Antibody Fv edits against MafB

The binder covered a helical stretch of MafB, a protein from Pseudomonadota, together with the loop leading into it and a second loop nearby. This surface offered both nonpolar and charged side chains. All structures and changes in binding described here were predicted by computation, and none was measured in a laboratory.

Target sequence: MAGGNKSLKIGTQSVEKSTGRTIPNNLKEQLAMEEVKANPQGKTPARIPPMSDTKNGWLAKDGWVKRVQNINKVEIHYIENTRTGEKTDFKFKD

Starting Fv: VH: EVQLVESGGGLVQPKGSLKLSCAASGFTFSDSVMNWVRQAPGKGLEWVARILSKSSNYATYYADSVKDRFTISRDDSQSMLYLQMNNLKTEDTAMYYCVRLAILKTDETMPLYFDYWGQGTLVTVSA VL: DIQMTQSTSSLSASLGDRVTISCRASQDINNNLNWYQQKPDGTVKVLIYYTNNLYSGVPSRFSGSGSGTDYSLTISNLEQEDIATYFCQQMESLRVTFGGGTKLEIK

Computed backbone of the complex, before any changes:
């Protein structure tokens, strides 16, 4: 992780919030991220473990899935709740 | 033919406000990423603000020198770009250019550059 | 921010000359370097994008080169219409920055 979002709180093993970089390095990345946020069309990779982020409460049993979207050769990840349609935790893949 | 025509410049006192306009034609404005660039008298060019296209929810970005004082906005139905300038300072005196960002997505490198510039509108901030 | 430096602020040359204008970035900009021409009336136009790509309609006597932090614009066979100020500009970072400009005059 290129870790701009290392805002952890506190000193335990619960740092799973650091899922990737949120700050674009350049204009190409800025354009891609805003396009993904405005029009999420990500797909769930076939061979990944179910969501288990207990720190943030993003669990597969509650409907959360990982999504991956590539725009102009920029790979962007986010999570979606398939029950509510909520999309959050948009990050770059480093 | 692409055209960008700025207006709304003028003389204003410090701490005053002014709203610039840019009329665009010759392209699909809602698909565009638009910017303001300024040039103080006898000085170089300085990027001021950017507003993304409709497909990017019109996200906005600002230079630190104008952040929280200037607001970029657009009206796609009228093909207009705006710059609301508040709490003006003498260092904001400049020619303000309306500028389109070219994005060459079909090129592997995806070059980005300002392909069309308006003629500019002059803002003078003086006591 | 990435600082762009054009060490020559003013340059005089004769018609027909070959002129080179230099531009240096404070860090690697990965060839994301553009050149703009500002005529005396204030009109600004793009000449070259992504280091060495000539914009449509720009005369072939303009060319660009460089990599990393060091870039240049070359004008061969200088013509009267080339009287202008030339700006380099990086588009590598979110905060676009320009060089200070090089004013070209014909002697």
């Amino acid at each position: 992780m290129a870790g701009g979002n290392k805002s952890l709180k506190i000193g335990t093993q619960s740092v799973e919030k650091s899922t990737g970089r949120t700050i674009p390095n350049n204009l190409k990345e800025q354009l891609a991220m805003e396009e993904v946020k405005a029009n999420p069309q990500g797909k769930t990779p076939a061979r990944i473990p179910p969501m288990s982020d207990t720190k943030n409460g993003w669990l597969a049993k509650d409907g959360w899935v990982k999504r991956v979207q590539n725009i102009n050769k920029v790979e962007i990840h986010y999570i979606e709740n398939t029950r509510t349609g909520e999309k959050t935790d948009f990050k770059f893949k480093d | 033919e692409v055209q960008l025509v700025e207006s709304g410049g003028g003389l204003v006192q410090p701490k005053g406000s002014l709203k610039l306009s840019c009329a665009a034609s010759g392209f699909t404005f809602s698909d565009s990423v638009m910017n303001w660039v300024r040039q103080a008298p006898g000085k170089g060019l300085e990027w001021v603000a950017r507003i993304l296209s409709k497909s990017s929810n019109y996200a906005t970005y600002y230079a630190d020198s104008v952040k929280d004082r200037f607001t970029i906005s657009r009206d796609d139905s009228q093909s207009m770009l705006y710059l609301q300038m508040n709490n003006l300072k003498t260092e904001d005196t400049a020619m303000y250019y309306c500028v389109r960002l070219a994005i060459l997505k079909t090129d592997e490198t995806m070059p980005l550059y300002f392909d069309y510039w308006g003629q500019g509108t002059l803002v003078t901030v003086s006591a | 921010d990435i600082q762009m430096t054009q060490s020559t602020s003013s340059l005089s040359a004769s018609l027909g000359d070959r002129v080179t204008i230099s531009c240096r970035a404070s860090q690697d900009i990965n060839n994301n370097l553009n050149w703009y021409q500002q005529k005396p009336d204030g009109t600004v136009k793009v000449l070259i994008y992504y280091t060495n790509n000539l914009y449509s309609g720009v005369p072939s006597r303009f060319s660009g080169s460089g990599s990393g932090t060091d870039y240049s614009l070359t004008i061969s066979n200088l013509e009267q219409e080339d009287i202008a100020t030339y700006f380099c500009q990086q588009m590598e970072s979110l905060r676009v920055t320009f060089g200070g400009g090089t004013k070209l005059e014909i002697k």

Numbering ran sequentially along each chain, without an antibody scheme. At the start, CDR-H2 lay against target L27, Q30, L31, E34 and A38, CDR-H3 reached L27, K28, L31, E35 and N72, and CDR-L3 met P24, N26, L27 and Q30. Each candidate was made from the template, the best design up to that point, and compared with it.

Candidate 1. VH L101F+D107P left predicted affinity about level. VH F101 kept the leucine's contact with target L27 and added L31, while VH P107 formed a new backbone hydrogen bond with target N72. The pose shifted, however, and VH L52 left target L31 and E34, so gains and losses may have cancelled. The starting design remained the template.

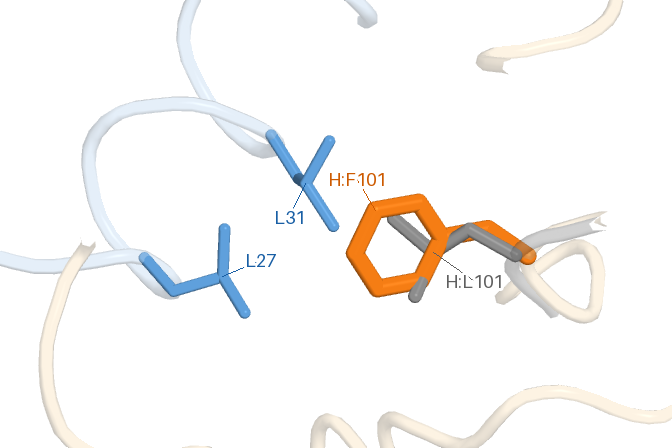
VH L101F beside target L27 and L31, with the old binder laid onto the new pose, the old side chain gray, the new one orange and target residues blue. Each close-up shows one of several predicted models, with close polar atoms joined by dashes; the description keeps to bonds found in a majority of the models.

Candidate 2. VH N57Y+L112W with VL M91L was expected to reduce affinity greatly. In the template, VH N57 rested on target A38, and VH L112 and VL M91 both met target L27. No reliable pose emerged for the candidate. The larger aromatic rings may have crowded the interface, but no single edit could be blamed.

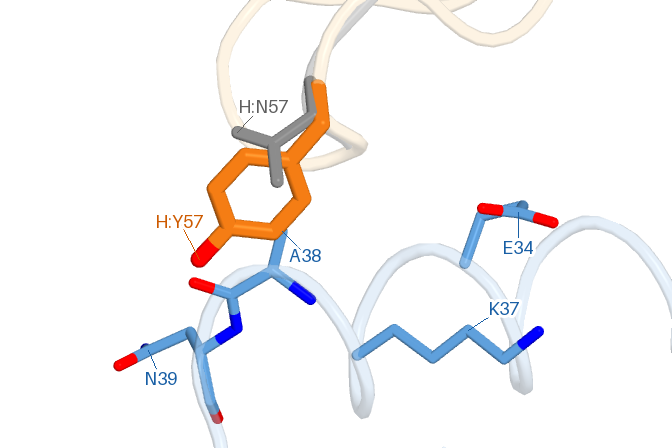
VH N57Y laid onto the template's pose, near target E34, K37, A38 and N39.

Candidate 3. With VH S55G and VL S93W+R95P, predicted affinity rose. VL S93 had only grazed the target loop, whereas the broad ring of VL W93 lay against target N25. VH G55 stayed at the margin, and VL position 95 made no lasting contact before or after. Elsewhere, VH Y61 gained packing on target E34, VL L94 reached target L27, and VH T109 formed a backbone hydrogen bond to target K28. Fuller coverage plausibly helped, though the edits were not separated. All three entered the template.

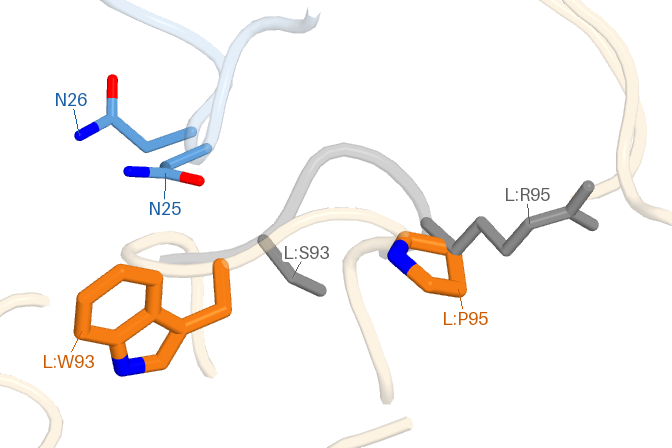
VL S93W+R95P with target N25 and N26.

Candidate 4. VH V33T with VL L94T made the Fv less likely to bind, by the model. VL L94 had spread across target P24, N25, N26, L27 and Q30, with a backbone hydrogen bond to N25. The shorter, more polar threonine retained only target L27. VH position 33 merely brushed target L31 in either form, so the loss in CDR-L3 seemed the likelier cause. Neither edit was kept.

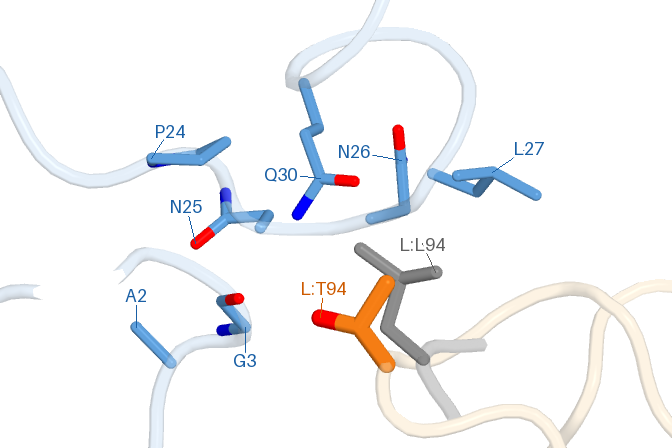
VL L94T with target residues including P24, N25, N26, L27 and Q30.

Candidate 5. After VH E108D and VL L94G, predicted affinity fell sharply. VH D108 formed a salt bridge with target K73, which the glutamate had hardly reached. But VL G94, lacking a side chain, only skimmed target N25 and N26, the pose moved, and VH Y61 lost its packing on target E34. The new charge pair apparently could not make up for the missing leucine.

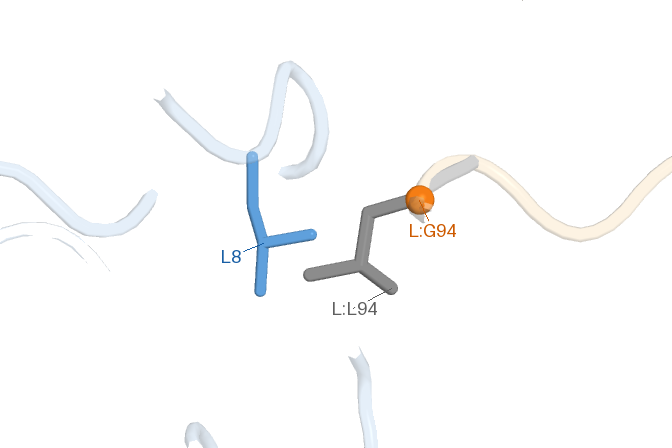
VL L94G with target L8, the old binder laid onto the new pose.

Candidate 6. VH L101M+K105Y with VL E92H was far less likely to bind, by the model. VH K105 had formed a salt bridge with target E35 and leaned on N72, VH L101 had met target L27, and VL E92 had made only glancing contact. The candidate could not be placed with confidence. Tyrosine cannot supply lysine's positive charge, which offered one possible explanation.

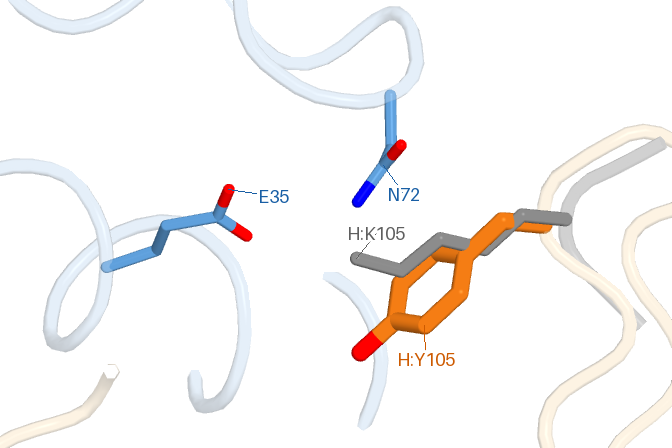
VH K105Y laid onto the template's pose, near target E35 and N72.

Candidate 7. VH G55M was expected to reduce affinity severely. The glycine had scarcely touched target A38, and the candidate had no dependable pose, so contacts did not explain the result. Since serine and glycine had both been accommodated, this part of CDR-H2 may have needed a small residue to hold its shape.

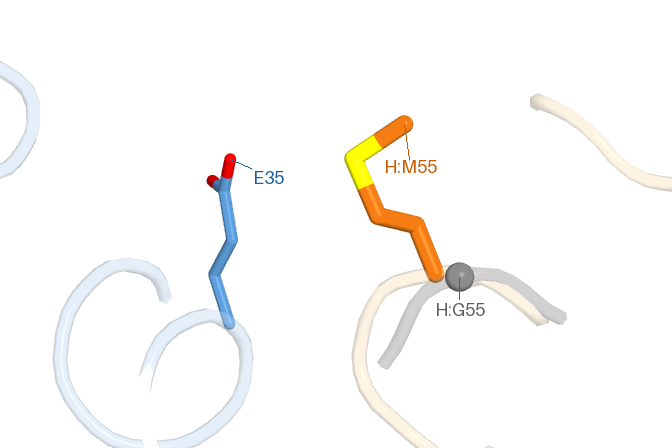
VH G55M laid onto the template's pose, near target E35.

Candidate 8. VH R50E with VL L94F brought a steep fall in predicted affinity. VH R50 had hydrogen-bonded to target Q30 and lain against L27, while VL L94 covered the adjoining loop. No trustworthy complex was obtained. Reversing a charge near the acidic target E34 could have been responsible, as could replacing the leucine with a rigid ring.

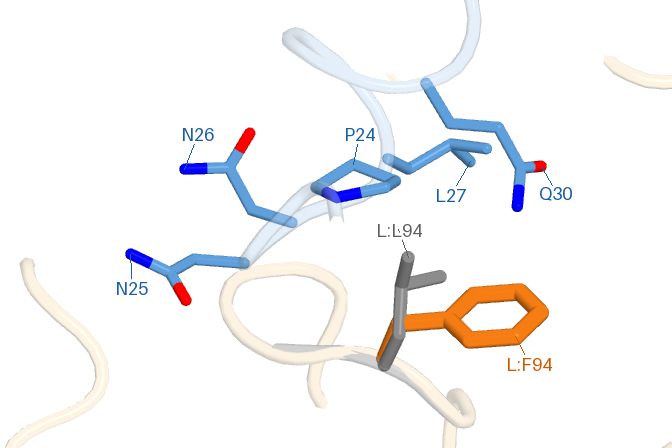
VL L94F laid onto the template's pose, with target P24, N25, N26, L27 and Q30.

Candidate 9. VH L101F alone made binding much less likely, by the model. The leucine had contacted target L27, but the candidate's pose was too uncertain to assign new contacts. The same edit had been part of a neutral pair in candidate 1, suggesting that its effect depended on the surrounding residues. The template stayed unchanged.

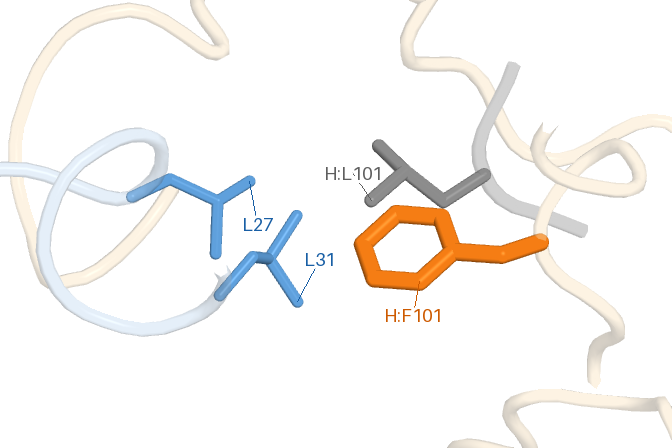
VH L101F with target L27 and L31.

Candidate 10. For VH N57L+L112Q with VL W93R, predicted affinity fell heavily. The replaced residues had rested on target A38, L27 and N25, respectively, and no convincing pose remained. Placing a polar glutamine against a target leucine may have been costly, as may losing the tryptophan's flat surface, but the effects could not be separated.

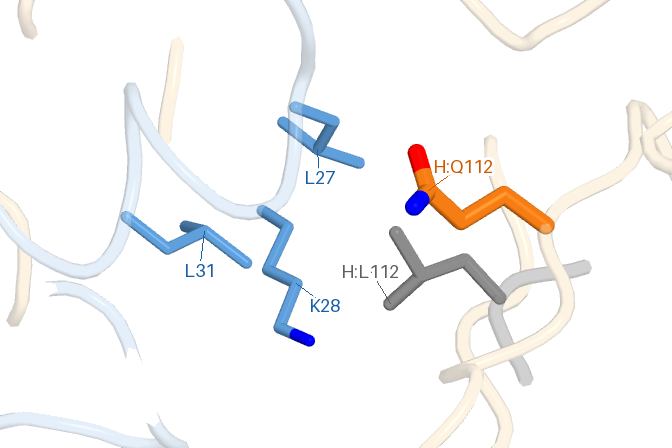
VH L112Q with target L27, K28 and L31.

Candidate 11. VH A59Y+T109D+L112A was expected to reduce affinity by a wide margin. VH A59 had sat against target E34, VH T109 had made a backbone hydrogen bond to target K28, and VH L112 had covered target L27. The new arrangement was unresolved. Added bulk at VH position 59 and lost nonpolar surface at VH position 112 were both plausible causes.

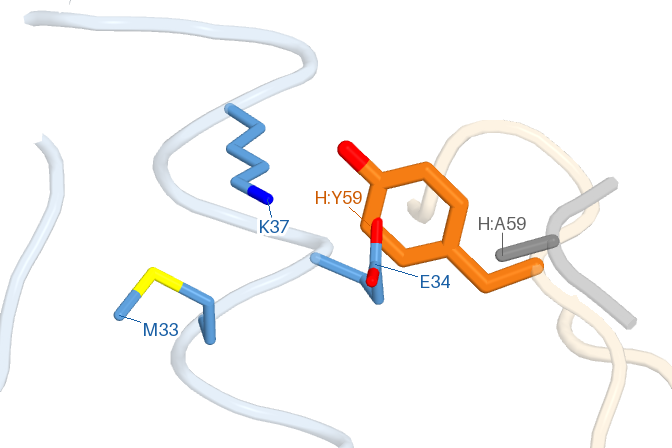
VH A59Y laid onto the template's pose, near target M33, E34 and K37.

Candidate 12. VH L52A was expected to enhance affinity. The leucine had pressed on target L31 and E34, whereas alanine only grazed E34. VH R50 now formed a salt bridge with target E34, giving up its contact with L27. VH L112 gained target L31, and VH A59 lost its packing on target E34. Trimming a nonpolar side chain beside the glutamate probably made room for a better-suited, charged partner. This candidate became the template.

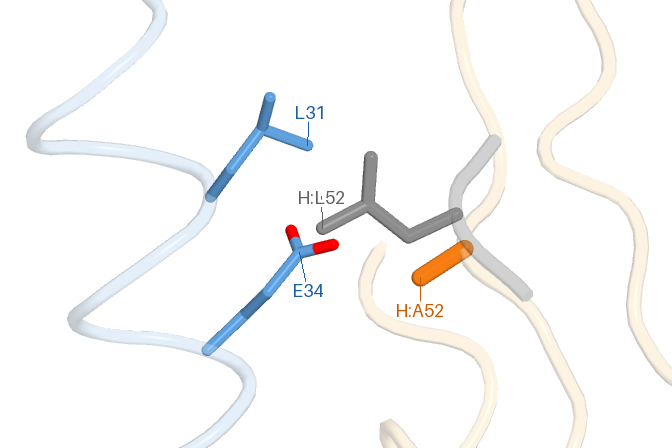
VH L52A with target L31 and E34.

Candidate 13. With VH A52R, predicted affinity fell drastically. The alanine's faint contact with target E34 gave way to an uncertain pose. Although arginine could in principle pair with that glutamate, it was probably too large for a position where alanine had outperformed leucine, and it may have repelled VH R50. Alanine was retained.

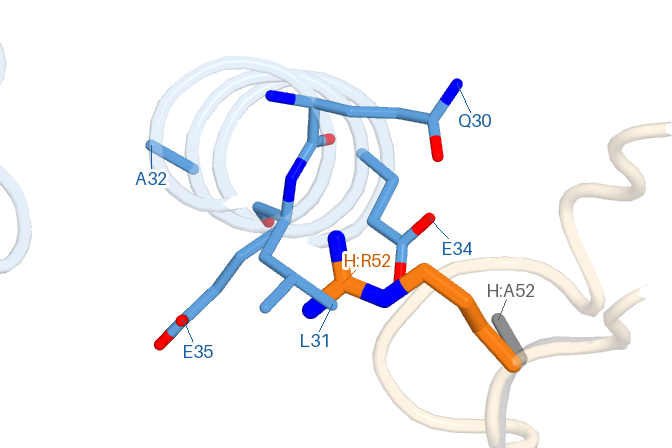
VH A52R laid onto the template's pose, with target Q30, L31, A32, E34 and E35.

Candidate 14. VH L101F+P111L was more likely to bind, by the model. VH L101 by now only brushed target L31, and the phenylalanine packed against it. VH position 111 had no steady contact in either form. VH K105 gained packing on target N72 and VH T106 a backbone hydrogen bond to it, although losses included the salt bridge from VH R50 to target E34. Given candidate 9, the ring seemed to need a suitable setting, perhaps a loop freed of its proline or the space left by VH L52A. Both edits joined the template.

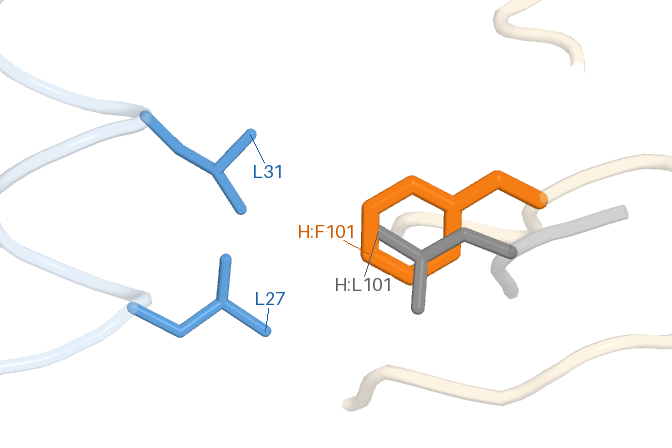
VH L101F beside target L27 and L31.

Candidate 15. VH S56I made no appreciable difference to predicted affinity. Serine had contacted target E34, and isoleucine extended this to E35 and A38. Meanwhile VH N57 lost target A38 and VH A59 lost target E34, so the larger side chain appeared simply to take over contact from its neighbors. The template kept serine.

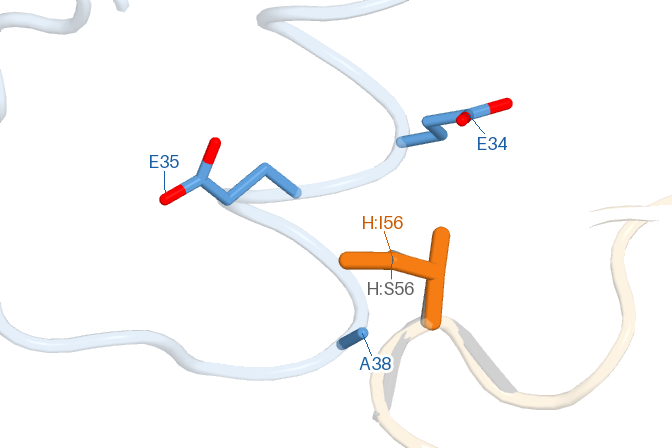
VH S56I with target E34, E35 and A38.

Candidate 16. VH K105R+M110I with VL W93S was expected to reduce affinity strongly. VH R105 preserved the salt bridge to target E35 and hydrogen-bonded to N72. However, VH I110 held only target K28, where methionine had also spanned L31 and N72, and VL S93 gave up the tryptophan's packing on target N25 and N26. The backbone hydrogen bonds from VH T106 and T109 to target N72 also disappeared. Conserving the charge apparently did not offset these losses.

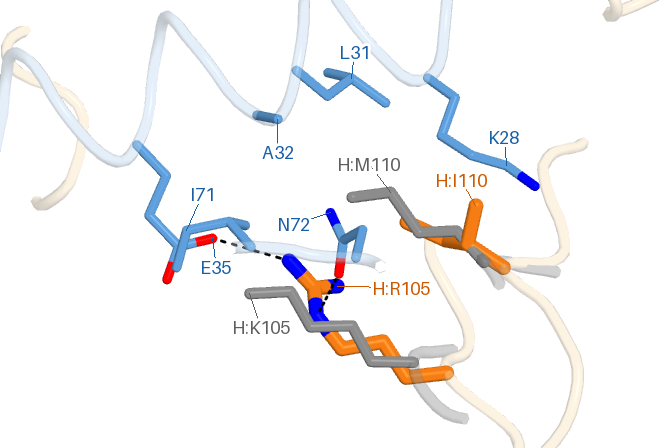
VH K105R+M110I with target K28, L31, A32, E35, I71 and N72.

Candidate 17. Following VH F101W and VL V96L, predicted affinity fell. Tryptophan reached target L27 as well as L31, but VH I103 lost target L31, and VH K105 lost both its salt bridge to target E35 and its contact with N72. VL position 96 remained marginal. The larger ring may have displaced other parts of CDR-H3, and neither edit was kept.

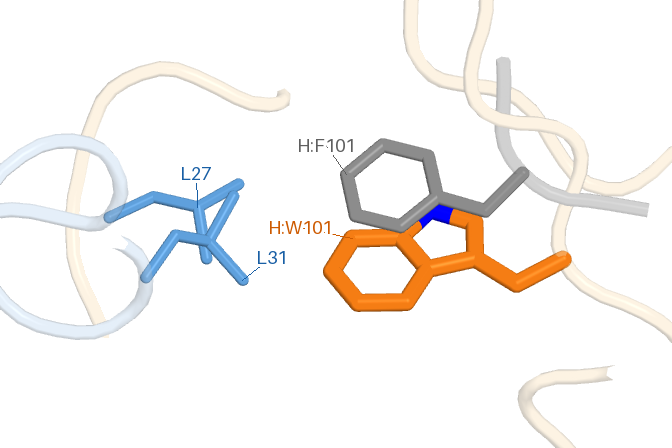
VH F101W with target L27 and L31.

Candidate 18. VL E92G+L94H left the Fv far less likely to bind, by the model. VL E92 had shared a backbone hydrogen bond with target L27, and VL L94 had covered target N26, L27 and Q30. The candidate adopted a different pose, with VL H94 against target T82 through G85 and VL G92 barely in contact. This suggested that the template's CDR-L3 had helped position the Fv at the start of the helix.

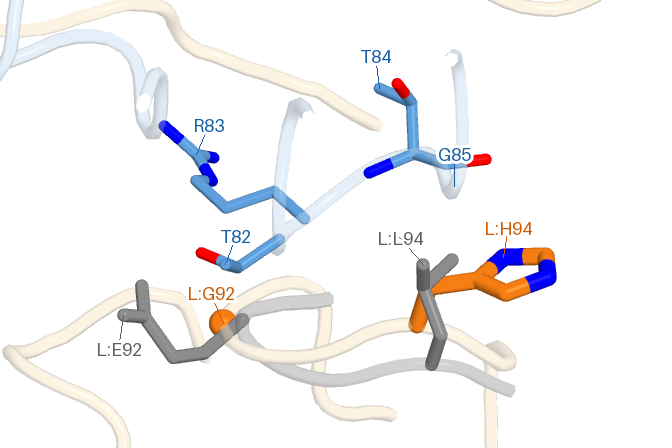
VL E92G+L94H with target T82, R83, T84 and G85, the old binder laid onto the new pose.

The best design was candidate 14, which carried VH L52A+S55G+L101F+P111L and VL S93W+R95P. Its predicted affinity was far above that of the starting Fv, and its interface was modelled with confidence.

Final Fv: VH: EVQLVESGGGLVQPKGSLKLSCAASGFTFSDSVMNWVRQAPGKGLEWVARIASKGSNYATYYADSVKDRFTISRDDSQSMLYLQMNNLKTEDTAMYYCVRFAILKTDETMLLYFDYWGQGTLVTVSA VL: DIQMTQSTSSLSASLGDRVTISCRASQDINNNLNWYQQKPDGTVKVLIYYTNNLYSGVPSRFSGSGSGTDYSLTISNLEQEDIATYFCQQMEWLPVTFGGGTKLEIK

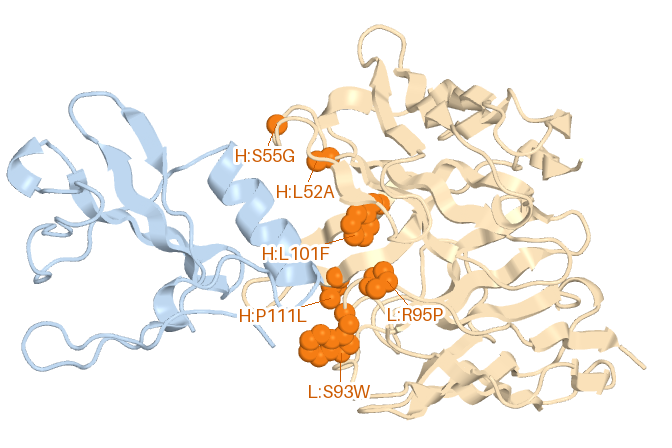
The whole final complex, with the target pale blue, the binder pale orange and side chains that differ from the start as orange spheres.

The predictions favored a nonpolar cover over target L27 and L31, supplied by VH F101, I103, M110 and L112 and VL M91 and L94, with VL W93 lying against target N25 and N26. Around it they favored polar partners: VH R50 for target Q30, VH Y61 for target E34, a positive VH K105 for target E35 and an acidic VH E108 for target K73. Backbone hydrogen bonds tied CDR-H3 to target N72 and CDR-L3 to target L27.

Small residues were preferred at VH positions 52 and 55, and phenylalanine at VH position 101 was part of a gain only alongside VH A52 and L111. Every candidate that replaced VL L94 or VH L112 lost predicted affinity, although each also carried other edits. The predictions thus argued against disturbing those leucines, placing long side chains at VH positions 52 and 55, or gaining a local contact at the expense of neighboring ones.